Client: Which surface of the target, ATP synthase subunits region ORF 7, does this 65-residue minibinder cover?

The target is: MLRLGASVGVHQGSRILFSDFADGGQMWTGNGPREYRLDVTFPEPFTRTPAVTVGLSMWDMDHKTNSRMDIGAENITPQGFQIVFKTWGDTRIARVRADWLAIGSVRDDEDWEIE

The starting binder is: VNERKMSRAARTTYRIILAILDPIQSIFNKKGYSVKVAIQYKSNSDDDDDDVVEAYFKIKIDITR

Consultant: It covers the target's long N-terminal strand, pairing with it backbone to backbone through its own second strand, and reaches nearby loops, including the C-terminal tail. All structures and binding outcomes here are computed estimates, and none has been measured. Each variant is compared with the best design so far, the parent sequence.

Client: Binder Glu54, in the pairing strand, hydrogen-bonds to target His11 and rests against target Trp100. Does p.Glu54Asp help, hurt, or make no difference?

Consultant: It hurts predicted binding. Asp54 only grazes those residues, and binder Asp51 loses its backbone bond to target Ile16. The charge is unchanged, so the shorter side chain probably lacks the reach.

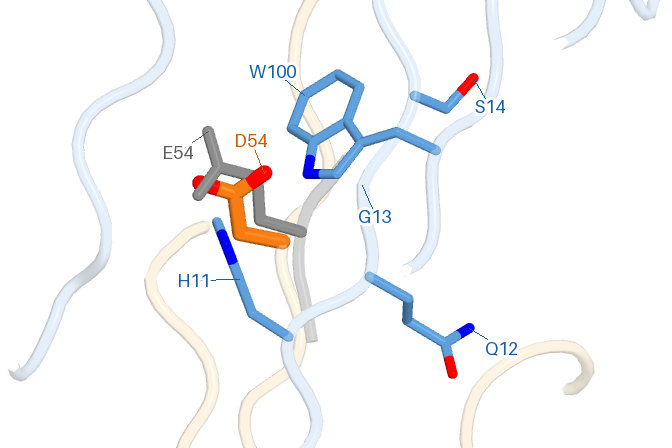
Binder edit p.Glu54Asp near target His11 and Trp100, with the old side chain gray, the new one orange and target residues blue. Throughout, dashed lines are the polar contacts of just the one model drawn; the text follows the consensus of the predictions, so the two can differ.

Client: Next door, binder Ala55 shares a backbone hydrogen bond with target Gln12. Is binding lost with p.Ala55Lys?

Consultant: Yes, predicted binding declines sharply. The complex cannot be modelled reliably, so there are no contacts to explain why. A long, charged side chain may simply not fit here.

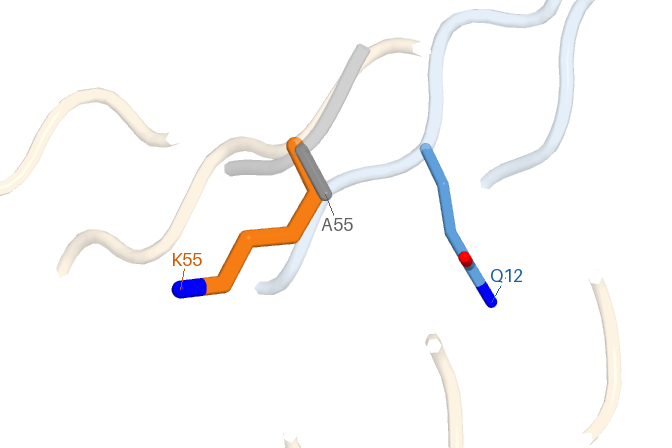
Binder edit p.Ala55Lys beside target Gln12.

Client: Binder Gln40, in the first strand, has no lasting contact with the target. Tell me if p.Gln40Lys compromises binding.

Consultant: No, binding is predicted to stay about level. Lys40 forms a salt bridge with target Asp111 and leans on target Trp112. Exposed charge pairs may barely repay the cost of shedding water. The edit is not kept.

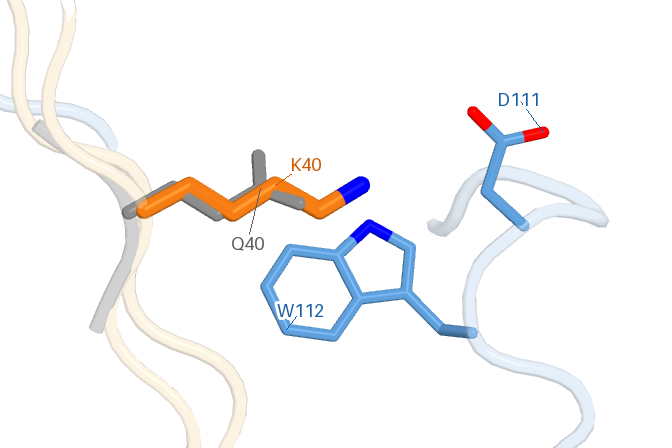
Binder edit p.Gln40Lys with target Asp111 and Trp112.

Client: Binder Val52 begins the pairing strand, lying against target Arg15. How do you rate p.Val52Arg?

Consultant: It hurts modelled binding. Arg52 puts a positive charge close to target Arg15, and the adjacent backbone bond between binder Asp51 and target Ile16 disappears. Repulsion probably loosens this end of the strand.

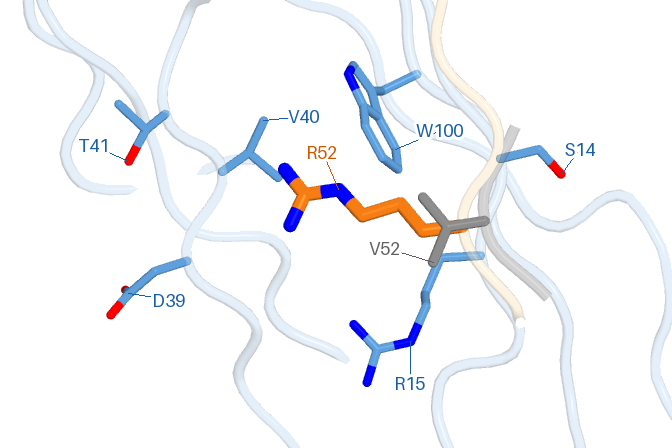
Binder edit p.Val52Arg near target Ser14, Arg15 and Trp100.

Client: Midway along that strand, binder Tyr56 nestles against target Gly9, Val10, His11, Pro43 and Glu44. Is binding lost with p.Tyr56Gln?

Consultant: Yes, a large decline is predicted. Of those five, Gln56 keeps only His11 and Pro43, and binder Lys58 loses part of its hold too. A slim, flexible amide apparently cannot cover the patch that the aromatic ring spans.

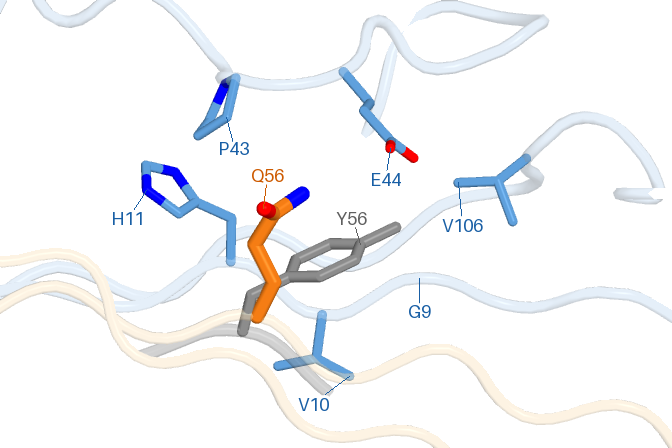
Binder edit p.Tyr56Gln among target Gly9, Val10, His11, Pro43 and Glu44.

Client: Binder Phe57 meets target Val10 through both a backbone bond and side-chain contact. Does p.Phe57Trp compromise binding?

Consultant: Yes, the prediction is weaker. Trp57 retains both contacts and adds a hydrogen bond to target Gln12, but binder Tyr56 slips off target Gly9 and Val10. The larger ring seems to gain its bond at its neighbour's expense.

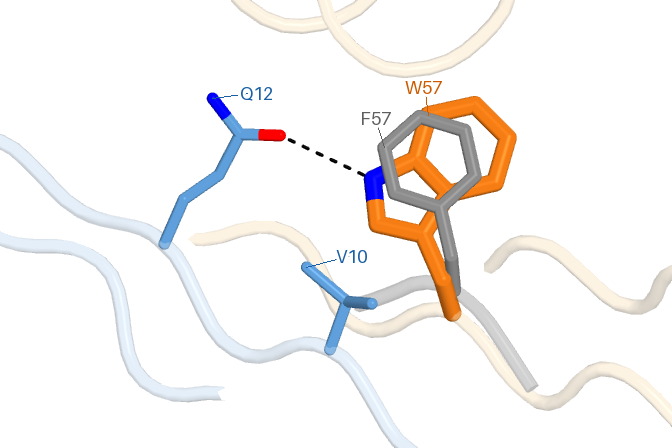
Binder edit p.Phe57Trp with target Val10 and Gln12.

Client: Back to binder Tyr56, spanning the target's strand and its Pro43 loop. Rate p.Tyr56His: helpful, harmful, or neutral?

Consultant: Very harmful to predicted binding. Like glutamine, histidine lies against only target His11 and Pro43, and binder Glu54 loses its hydrogen bond to that His11. A smaller, more polar ring appears insufficient, which suggests that tyrosine's broad surface matters.

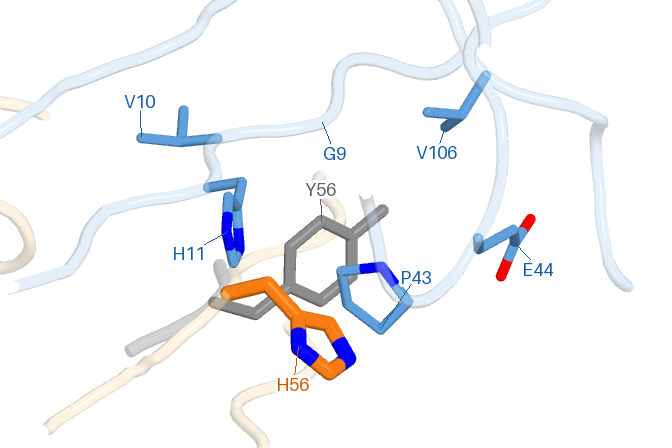
Binder edit p.Tyr56His among target Gly9, Val10, His11, Pro43 and Glu44.

Client: Binder Lys58, further along, makes salt bridges to target Glu44 and Asp109, touches target Val106 and hydrogen-bonds to the backbone of target Arg107. Is binding lost with p.Lys58Trp?

Consultant: Yes, computed binding falls steeply, and no trustworthy bound arrangement emerges. A bulky, neutral ring cannot form those salt bridges, a plausible cause in such an acidic site.

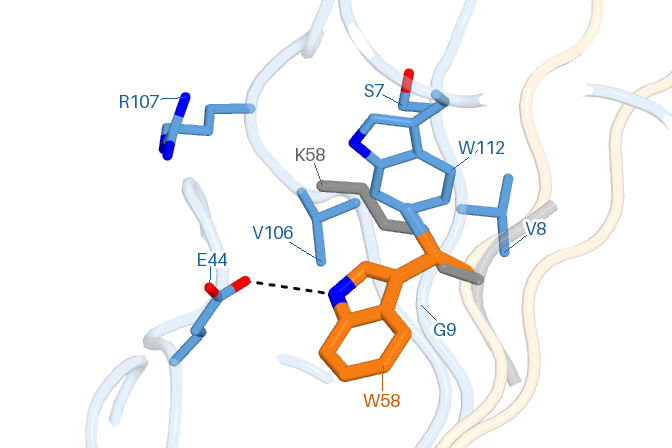
Binder edit p.Lys58Trp near target Glu44, Val106 and Arg107.

Client: Ala10, in the binder's helix, just brushes target Gln12. Tell me if p.Ala10Tyr compromises binding.

Consultant: Yes, binding is expected to weaken. Tyr10 settles against target Gln12, while distant binder Asp62 loses contact with target Trp112. These changes don't clearly explain the decline.

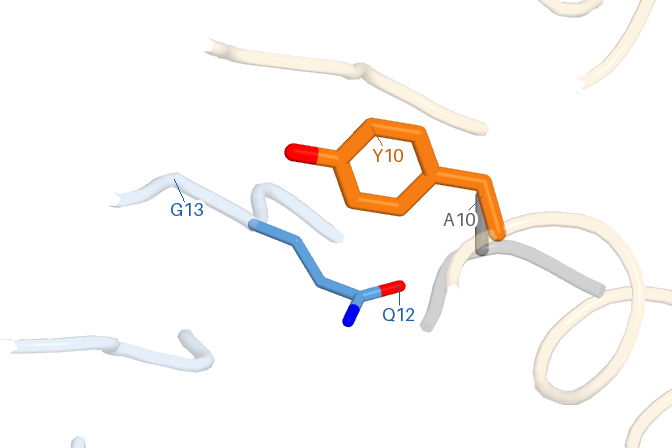
Binder edit p.Ala10Tyr beside target Gln12 and Gly13.

Client: Binder Val52 still rests against target Arg15. Does p.Val52Glu help, hurt, or neither?

Consultant: It helps predicted binding, and this variant becomes the parent sequence. Glu52 keeps the contact and adds a salt bridge to target Arg15. Far along the strand, binder Asp62 also pairs with target Arg3. Since arginine at position 52 does the opposite, charge complementarity is the likely reason.

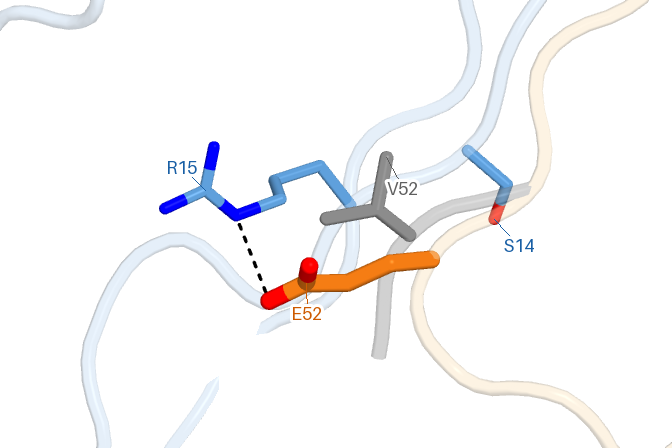
Binder edit p.Val52Glu with target Ser14 and Arg15.

Client: Near the pairing strand's far end, binder Ile63 makes a backbone bond with target Leu4. Is binding lost with p.Ile63Phe?

Consultant: Yes, it is predicted to fall far below the new parent sequence. Phe63 keeps the bond and presses against target Leu4, but binder Thr64 leaves target Arg3, and binder Lys60 loses its bridge to target Asp109. Branched isoleucine may hold the strand in better shape, though the contacts hardly account for so large a drop.

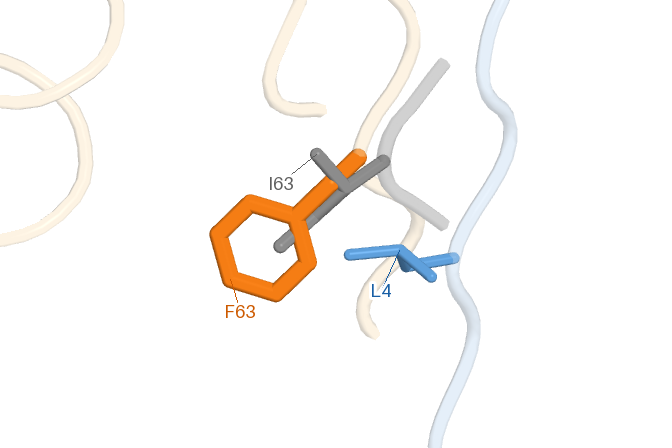
Binder edit p.Ile63Phe beside target Leu4.

Client: In the parent sequence, Ala38 of the binder's first strand touches target Trp112. Does p.Ala38Trp compromise binding?

Consultant: Yes, modelled binding is compromised. Trp38 touches the same residue and finds no new partner, while binder Lys60 loses its bridge to target Asp109. The added bulk may nudge the target's tail aside.

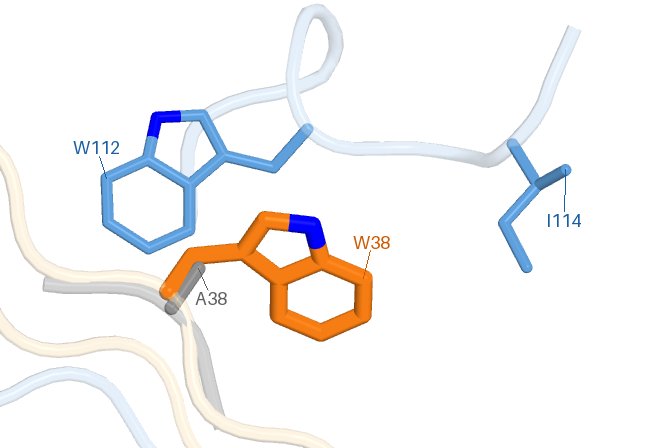
Binder edit p.Ala38Trp with target Trp112 and Ile114.

Client: Arg65, at the binder's C-terminus, shares a backbone bond with target Leu2. How do you rate p.Arg65Lys?

Consultant: Neutral in the predictions, so the parent sequence stands. Lys65 makes the same bond, although binder Asp62 no longer lies against target Arg3. A contact made through the backbone probably cares little which basic side chain is attached.

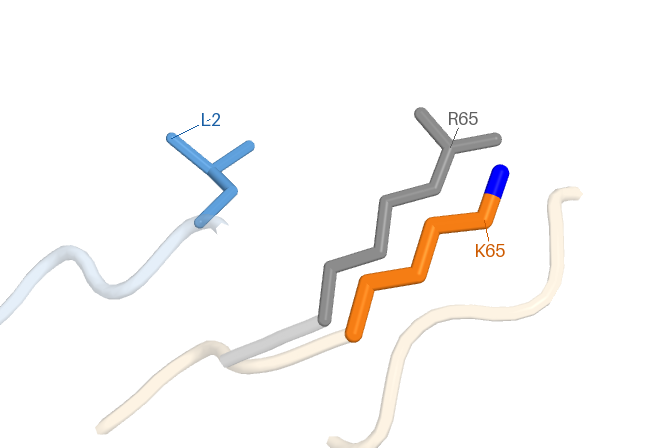
Binder edit p.Arg65Lys beside target Leu2.

Client: Binder Lys60, in the pairing strand, forms salt bridges with target Asp109 and Asp111 and leans on target Trp112. Is binding lost with p.Lys60His?

Consultant: No, predicted binding is preserved, though the edit is not carried forward. His60 gives up the bridges, but touches target Asp109 and Trp112 and hydrogen-bonds to target Ser7. Either these contacts compensate or the bridges contribute little.

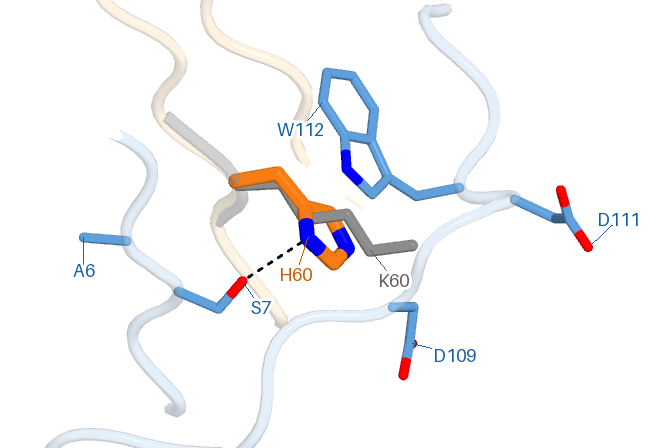
Binder edit p.Lys60His near target Ser7, Asp109, Asp111 and Trp112.

Client: Return to binder Lys58, which bridges target Glu44 and Asp109. Tell me if p.Lys58Arg compromises binding.

Consultant: Yes, it is computed to be weaker. Arg58 still engages target Glu44, Val106 and Arg107 and reaches target Trp112, but neither it nor binder Lys60 now bridges to target Asp109. Positive charge alone seems insufficient, and lysine's compact tip may fit better between the two acids.

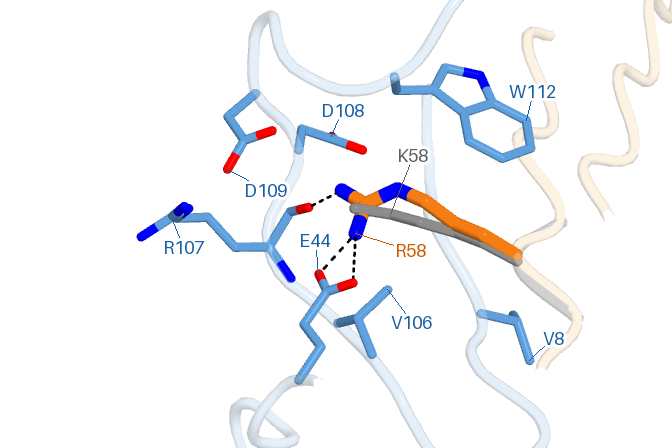
Binder edit p.Lys58Arg among target Glu44, Val106, Arg107, Asp109 and Trp112.

Client: Ala9, in the binder's helix, scarcely reaches target Gln12. Rate p.Ala9Arg: helpful, harmful, or neutral?

Consultant: Helpful to predicted binding, so it joins the parent sequence. Arg9 lies against target Asp99 and forms a salt bridge with it. That attraction apparently outweighs the nearby positive charge of target Arg97.

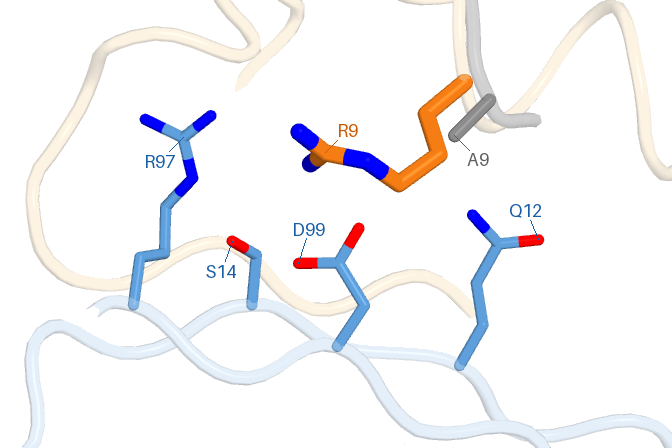
Binder edit p.Ala9Arg near target Gln12, Arg97 and Asp99.

Client: Which design is best overall?

Consultant: The one carrying p.Val52Glu and p.Ala9Arg, which is predicted to bind far better than the start, with a confidently modelled interface. In that model binder Glu52 still touches target Arg15, but their salt bridge is absent, so that particular bond is uncertain.

Its sequence is: VNERKMSRRARTTYRIILAILDPIQSIFNKKGYSVKVAIQYKSNSDDDDDDEVEAYFKIKIDITR

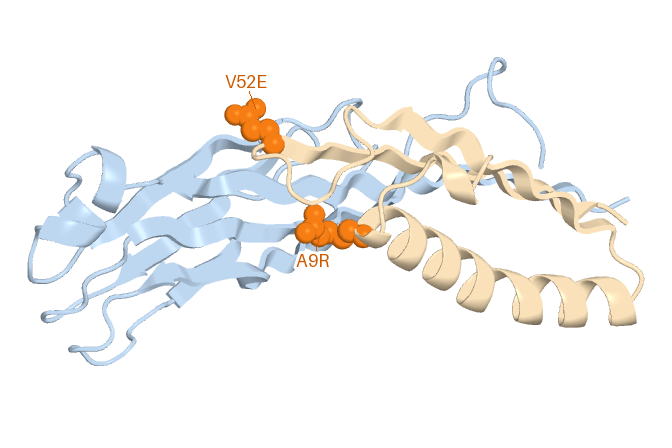
The whole final complex, with the target pale blue, the binder pale orange, and binder Arg9 and Glu52 as orange spheres.

Client: What does this target want from a binder?

Consultant: The predictions favor backbone pairing from binder Asp51 to Arg65, running antiparallel along target Ile16 to Leu2. Binder Tyr56 and Lys58 appear to carry the centre, one as a broad aromatic ring and the other as a positive tip between target Glu44 and Asp109. Around them, the preferred binder residues are glutamate at 54 for reach, small alanine at 55, phenylalanine at 57 and isoleucine at 63. The predicted gains come from complementary charges at the edge: an acid at binder 52 facing target Arg15, and arginine at binder 9 facing target Asp99.

Binder positions 40, 60 and 65 tolerate the one replacement seen at each. The predictions argue against positive charge at 52, lysine at 55, smaller side chains at 54 or 56, replacing lysine at 58 even with arginine, and bulkier aromatics at 10, 38, 57 or 63, even where they add a contact.